# Reshaping a minibinder against ecotin

A tryptophan on a loop of the bacterial protein ecotin offers a binder a broad aromatic surface. Nearby lie a tyrosine, a pair of arginines and a short helical stretch bearing charged side chains. Here a 65-residue minibinder is varied against this site. All structures and binding outcomes below come from computation, and none has been measured.

Target sequence: MPQRPLPLIALACSLPLAACAATPEALKPFPAAAEGYQRHVIDLPAQSNEADYKVELIAGKTMEVDCNSRRLGGQWQEKTVQGWGYGYYELGQVGPAVSTLMACPENSRTQAFVPVGGEPMLVRYNSRLPLVIYAPADLEVRYRIWSAGKDSSPAPQR

Starting binder: GEEMSESTALFMIYSMYKAVNAARRSGKPLTKEDKEDERIYATLLKEARRRGFTKAFEEYKRERQ

This is the structural model for those sequences.
């Protein structure tokens, strides 16, 4: 009796638009990371309406925490590459974590990502240029995409 | 940072040229982002002129039309 193999269900993934990786050549104008810093590069996929998006820059580190909210100190700076006009971002003045002062249940300590506090750092969504970020080497850099809806709504007069 | 090769510079200038050209052809007033792109493109062209790439860039554009 011939054995019929089960059909492999080839999930035809409609692959998301692949982010264009920045070539090593495209990064040459950007400075080397200073001592104690690392350079991070985000290649954003092209979008039809990029003005409808922003990129949130997030930096922090995983540490043991209790139930209190914790944040690192730090300040984002926007800088420009000499001679080429490209922007890049640098996280400076990273300080010790600060927290709320609540009493916590016994054994409430866990590992959590503690971000740099303050206003969300929102930058332009621009897929034509690499998004280049410098942060202290002991920090993790993440990003999140913000998007606007298609339409505005009137604000009723009252 | 290091100086880009001519081929990489042409690629990056052309990328900005396309964005600026599309905005100019749209018939709409330029946005803040469109004006930023124009400033970057102008800076790139100034750097290309300083390095002697202007003629190469015109040829680069022709090859891609």

At the outset, the binder's N-terminal loop and helices 1 and 2 gather around ecotin's Trp84 and Tyr86, while acidic residues on helix 2 pair with its Lys54, Arg124 and Arg128. Every swap is in the binder. Each mutant is made from, and compared with, the best design so far, called the working design.

## M4R/E36D

Binder Met4, in the N-terminal loop, rests on target Pro29 and Trp84, and Glu36 in helix 2 forms a salt bridge with target Arg124. Swapping them for arginine and aspartate gives a large predicted loss. The mutant cannot be placed reliably, so its contacts are unknown. A charge on a nonpolar patch or a shortened salt-bridge partner could be responsible.

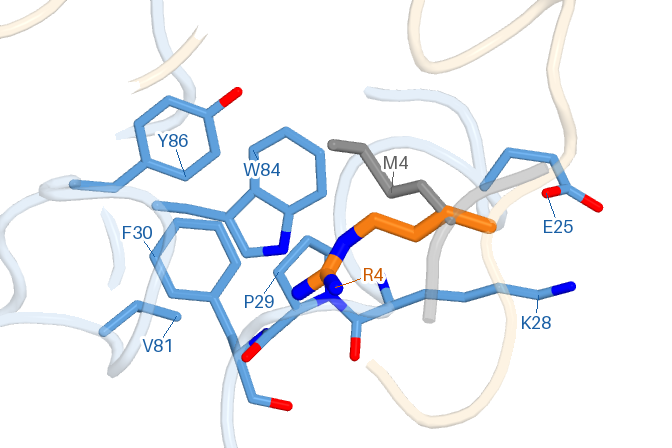
M4R laid onto the earlier pose near target Pro29, Trp84 and Tyr86, with the old side chain gray, the new one orange and target residues blue. Here and below, any dashes link polar atoms that lie close in one sampled model; a bond that most other predictions lack is treated as absent in the text.

## T8Y/E36W

Aromatic rings replace Thr8, which hydrogen-bonds from helix 1 to target Glu25, and Glu36, the partner of target Arg124. The pair is predicted to impair binding and is dropped. No dependable binding geometry emerges, though either ring may crowd a site that a smaller polar group suits.

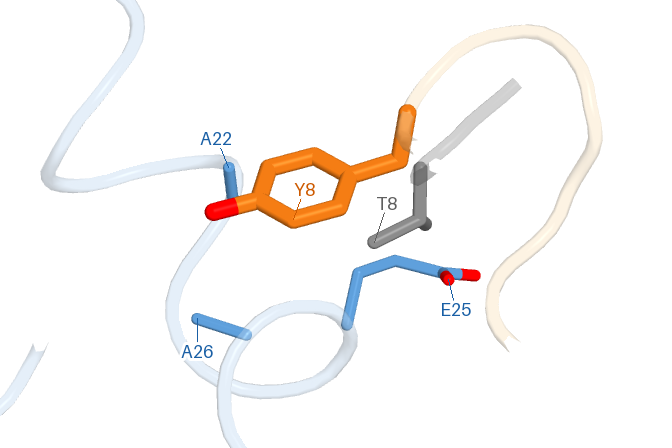
T8Y beside target Ala22, Glu25 and Ala26.

## E47Y

Glu47 in helix 2, which lies against target Trp84, becomes tyrosine. Predicted binding is about the same, and the starting binder remains the working design. Tyr47 also touches Trp84, apparently offering no more than glutamate does.

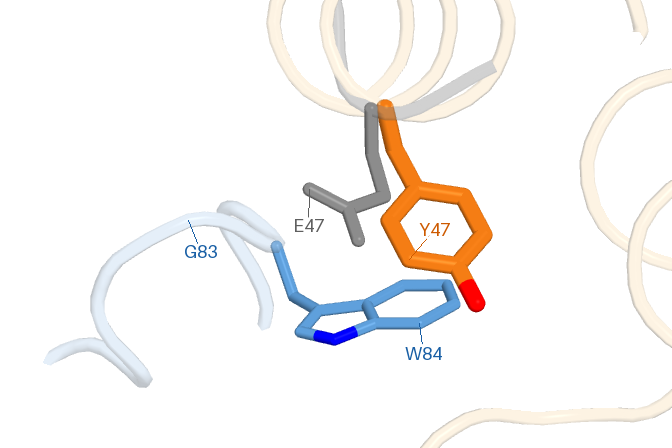
E47Y near target Gly83 and Trp84, with the old binder laid onto the new pose.

## M12F/E47W

Met12 in helix 1 contacts target Ala26 and Tyr86, and Glu47 contacts Trp84. With phenylalanine and tryptophan in their places, the mutant is level by the score and is not kept. Phe12 retains Ala26 but trades Tyr86 for Leu129, while Trp47 stays on Trp84, joined by binder Glu3. The rings seem to rearrange the packing without net benefit.

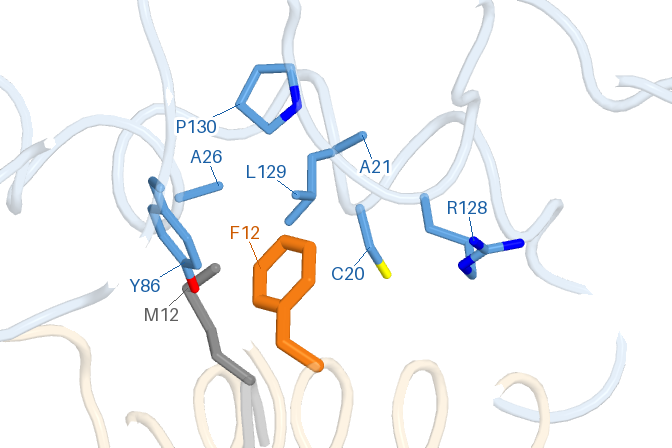
M12F among target Ala26, Tyr86 and Leu129.

## S15D

Ser15 in helix 1 only grazes target Arg128. An aspartate here leaves expected affinity essentially unchanged, so serine stays. Asp15 leans on Arg128 without forming a salt bridge, which may be why the opposite charge brings no reward.

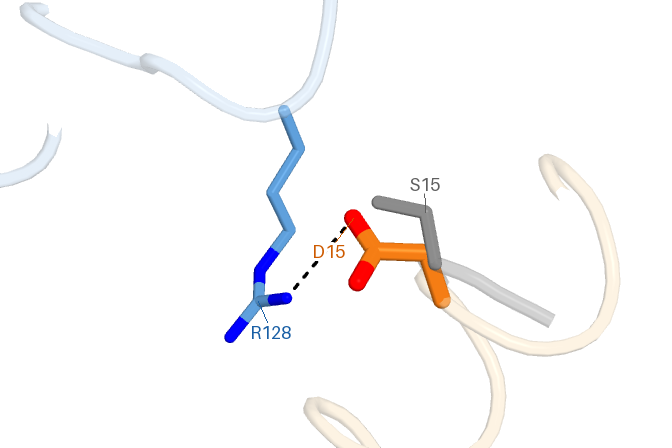
S15D next to target Arg128.

## S7A/E33D

Alanine replaces Ser7, a helix 1 residue with no lasting target contact. Aspartate replaces Glu33 of helix 2, which bridges to target Lys54 and touches Arg124. The modelled interface improves, and this mutant becomes the working design.

Ala7 meets target Leu17, and Asp33 moves its salt bridge to Arg124. Either change could supply the gain, which comes even though binder Met12 leaves Ala26 and binder Glu36 sits near the like-charged target Glu78.

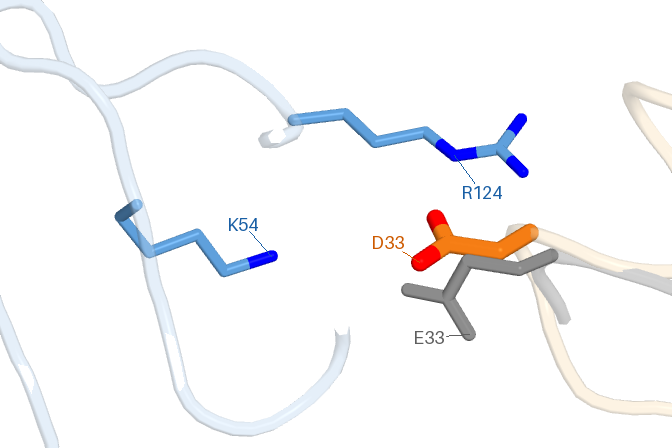
E33D with target Lys54 and Arg124.

## L44M

Leu44 in helix 2 sits against target Trp84 and Tyr86. Swapping it for methionine brings a large predicted gain, and the swap is carried forward. Met44 touches the same rings, but on helix 1, Ile13 now reaches Trp84 and Met16 reaches target Leu129. The flexible, unbranched side chain probably fits the rings in a way that lets both helices settle onto ecotin.

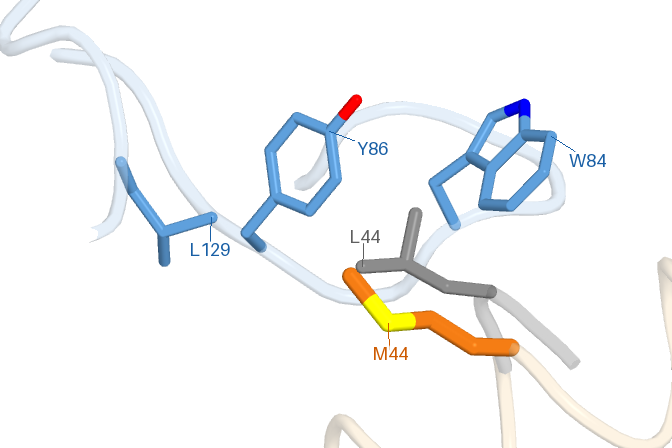
L44M amid target Trp84, Tyr86 and Leu129.

## E47D

In the working design, Glu47 touches target Gly83 and Trp84. Aspartate, with the same charge and one methylene fewer, is expected to reduce affinity, so glutamate remains. Asp47 keeps Trp84 but loses Gly83, and binder Met4, Met12 and Ile13 part from Glu25, Tyr86 and Trp84, respectively. Since larger, uncharged residues are tolerated here in earlier mutants, reach seems to matter more than charge.

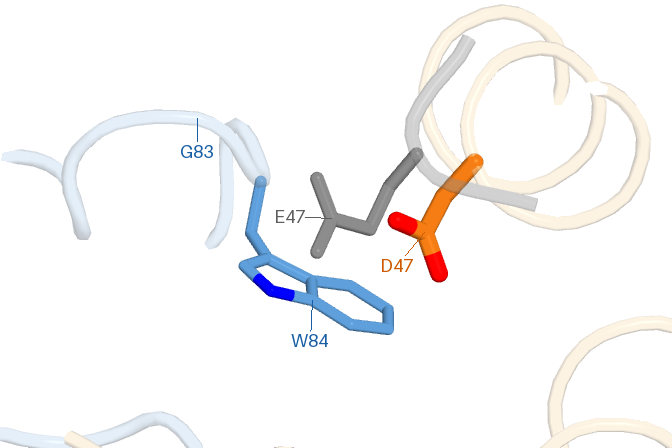
E47D beside target Gly83 and Trp84.

## E3D/I13F

This mutant shortens Glu3, a loop residue that brushes target Lys28, and enlarges Ile13, which rests on Trp84. It is far inferior by the score. Asp3 remains peripheral and Phe13 still meets Trp84, but binder Met16 loses Leu129, Met4 shifts from Glu25 to Tyr86, and Arg51 reaches Trp84. The bulky ring may displace helix 1, although the swaps are not tested separately.

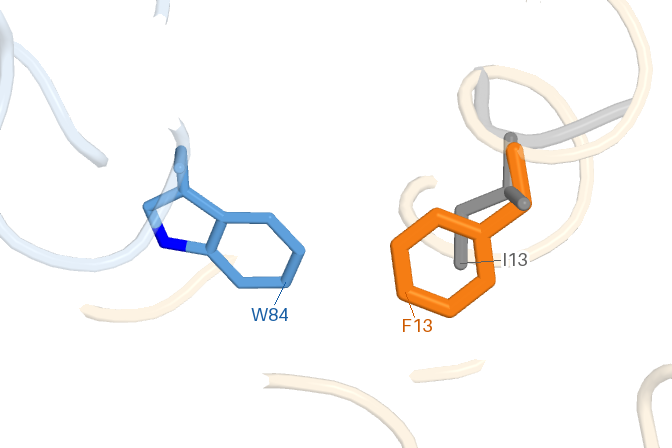
I13F with target Trp84.

## T8D

Thr8, lying against target Glu25, becomes aspartate. The modelled interface deteriorates. Asp8 puts a negative charge beside that of Glu25, and binder Ser5 loses its backbone hydrogen bond to the same residue. Repulsion is the likely cause, and threonine is retained.

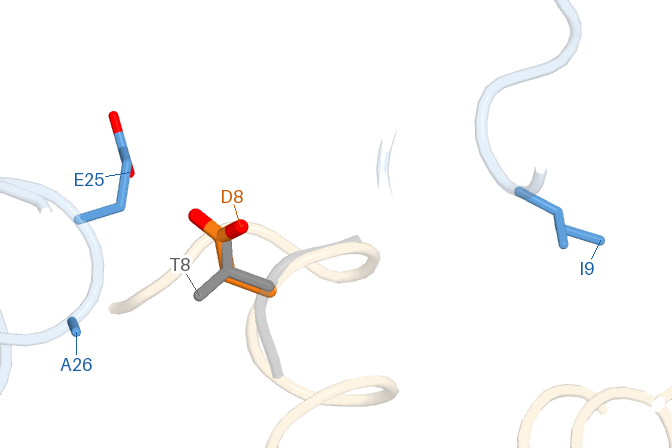
T8D near target Ile9, Glu25 and Ala26.

## S15A

Alanine removes the hydroxyl of Ser15, at the fringe of target Arg128. There is no clear predicted gain or loss, and the working design stands. Ala15 makes contact with Arg128 while binder Met16 loses Leu129. As with aspartate, a closer approach at this position seems to count for little.

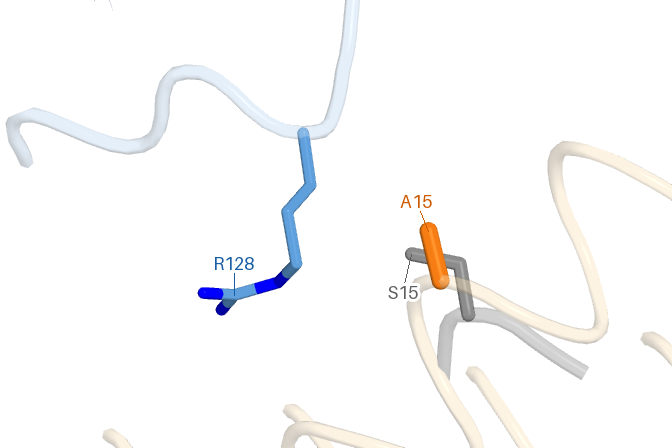
S15A alongside target Arg128.

## M16I/I40L

Met16 in helix 1 touches target Leu129, and Ile40 in helix 2 touches Tyr86. Changing them to isoleucine and leucine is expected to enhance affinity, and both swaps enter the working design.

Ile16 spans Arg128 and Leu129, while Leu40 covers Gly85, Tyr86 and Leu129. Binder Met4 also gains Tyr86, and Arg51 gains Trp84. The broader nonpolar packing plausibly outweighs the losses, which include the salt bridge from binder Asp37 to Arg128. Neither swap can be credited alone.

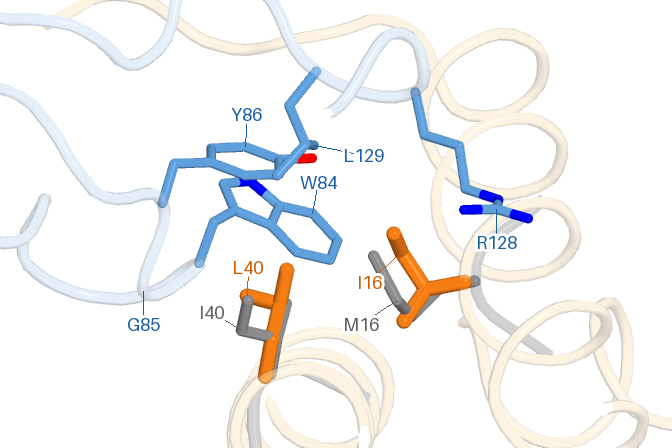
I40L and M16I among target Gly85, Tyr86, Arg128 and Leu129.

## E2D/M44R

Loop residue Glu2, whose backbone hydrogen-bonds to that of target Lys28, becomes aspartate. Met44, on Trp84 and Tyr86, becomes arginine. The result is a predicted loss. Both new residues keep the old partners, and binder Asp37 regains Arg128, but Ile16 and Leu40 pull away from target Leu129. A charged group at position 44 may unsettle the surrounding nonpolar packing, though Asp2 could contribute.

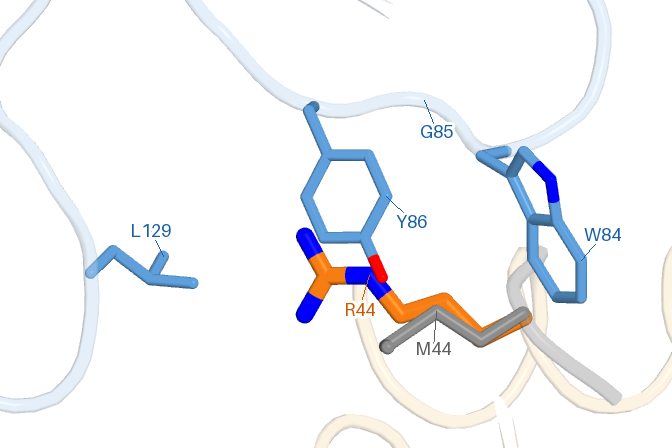
M44R with target Trp84, Gly85, Tyr86 and Leu129.

## F11Y

Phe11 in helix 1 contacts target Cys20. Adding a hydroxyl to its ring makes little difference to predicted binding, and the swap is not adopted. Tyr11 has no consistent partner and binder Met12 leaves Ala26, suggesting that these contacts contribute little.

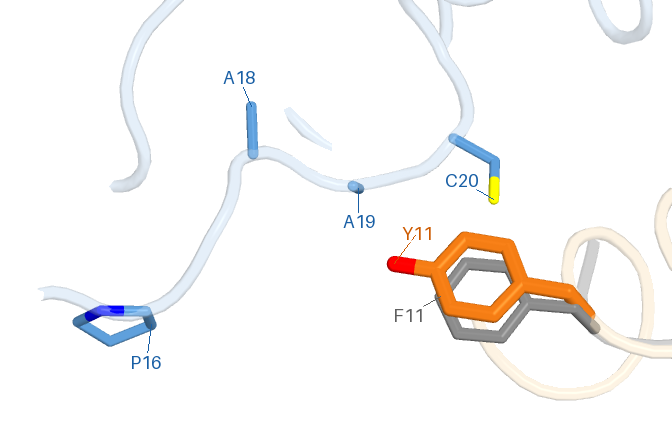
F11Y near target Pro16, Ala18, Ala19 and Cys20.

## S5F/F11Y

The tyrosine swap at Phe11, beside target Cys20, is now paired with phenylalanine at Ser5, the loop residue with a backbone hydrogen bond to target Glu25. The mutant roughly ties with the working design by the score and is set aside. Phe5 lies on Lys28, Pro29 and Trp84, while Tyr11 again lacks a partner. Binder Glu2 loses Lys28 and Met4 loses Pro29, so the loop appears to exchange one hold for another.

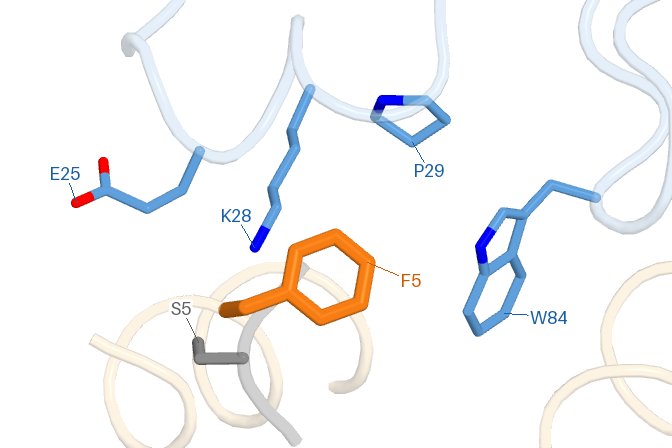
S5F among target Glu25, Lys28, Pro29 and Trp84.

## E3D/R51K

Glu3, which skims target Glu25 and Lys28, becomes aspartate, and Arg51 in helix 2, which rests on Trp84, becomes lysine. The modelled interface holds steady, and neither swap is kept. Asp3 stays marginal, and Lys51 preserves the Trp84 contact. Tolerance of Asp3 here points to Phe13 as the likelier problem in E3D/I13F.

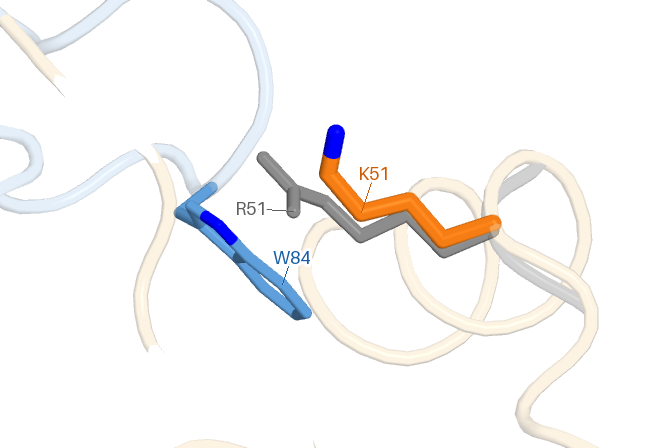
R51K beside target Trp84.

## M4V/D37Q

Met4 now spans target Pro29, Trp84 and Tyr86, and Asp37 in helix 2 forms a salt bridge with Arg124. Valine and glutamine in these positions are predicted to impair binding severely. Val4 falls short of Tyr86, and neutral Gln37 touches Arg124 without the charge pairing. Binder Leu40 also loses Leu129, and Arg51 loses Trp84. Lost reach, lost charge or both could explain the decline.

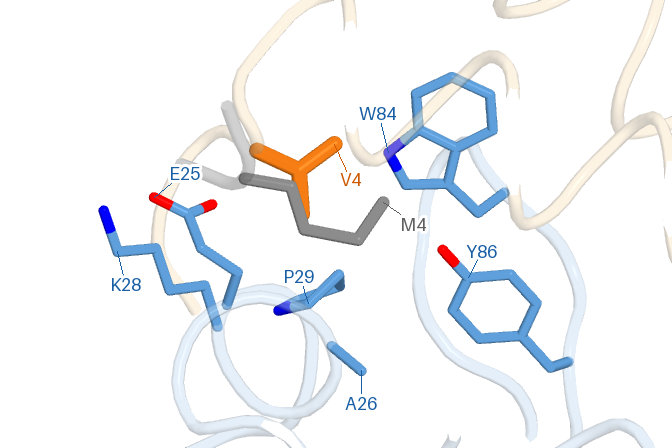
M4V near target Pro29, Trp84 and Tyr86.

## M4K/E47F

Lysine replaces Met4 on target Pro29, Trp84 and Tyr86, and phenylalanine replaces Glu47 on Gly83 and Trp84. The modelled interface deteriorates sharply. Phe47 keeps its predecessor's contacts, but Lys4 loses Tyr86, and the binder loop gives up its hydrogen bonds to Lys28 and Glu25. Because other aromatics are tolerated at position 47, suspicion falls mainly on the lysine.

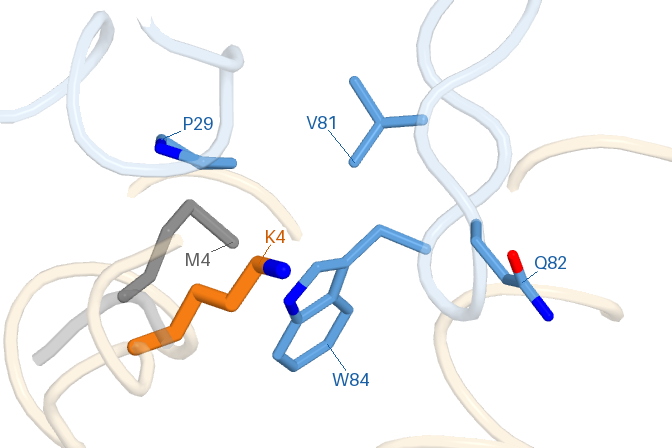
M4K near target Pro29, Val81, Gln82 and Trp84, with the old binder laid onto the new pose.

## L40M/R51L

Leu40, which covers target Gly85, Tyr86 and Leu129, becomes methionine, and Arg51, on Trp84, becomes leucine. This mutant is inferior by the score and is discarded. Leu51 still meets Trp84, but Met40 holds only Leu129. Leucine's branched end may fit position 40 better, although the swap at 51 could share the blame.

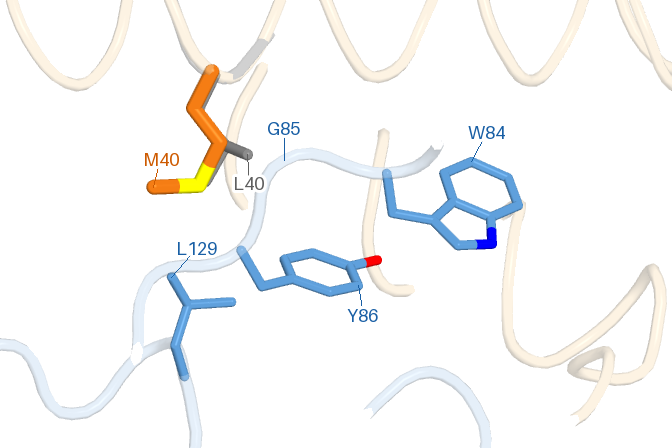
L40M amid target Trp84, Gly85, Tyr86 and Leu129.

## S7A/M16I/E33D/I40L/L44M

The best design overall combines these five swaps. It is far superior to the starting binder by the score, and its interface is predicted with confidence.

Final binder: GEEMSEATALFMIYSIYKAVNAARRSGKPLTKDDKEDERLYATMLKEARRRGFTKAFEEYKRERQ

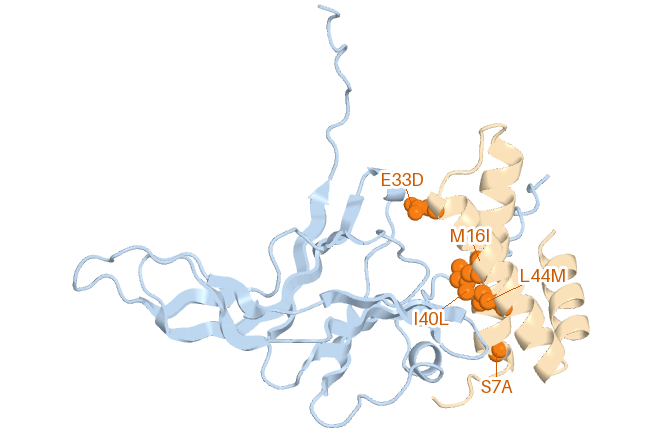
The whole final complex, with ecotin pale blue, the binder pale orange and side chains that differ from the start as orange spheres.

## What ecotin wants from a binder

The predictions favor aliphatic side chains fitted around target Trp84, Tyr86 and Leu129. Methionine at binder position 44 has the clearest support, followed by Ile16 and Leu40 as a pair. Met4 and Ile13 appear worth preserving: every mutant that replaces either suffers a large predicted loss, though always with a second swap present. Position 47 seems to need more reach than aspartate provides, and position 51 accepts arginine or lysine.

Around this core, the models favor acidic residues at 33, 36 and 37 facing target Arg124, a small neutral residue at 8 beside Glu25, and an N-terminal loop that stays in contact with Lys28. Positions 11 and 15 tolerate the modest changes tried.

The predictions argue against positive charge at 4 or 44 and negative charge at 8. They also give no reason to answer the target's rings with more rings, since no mutant that introduces an aromatic residue yields a predicted gain.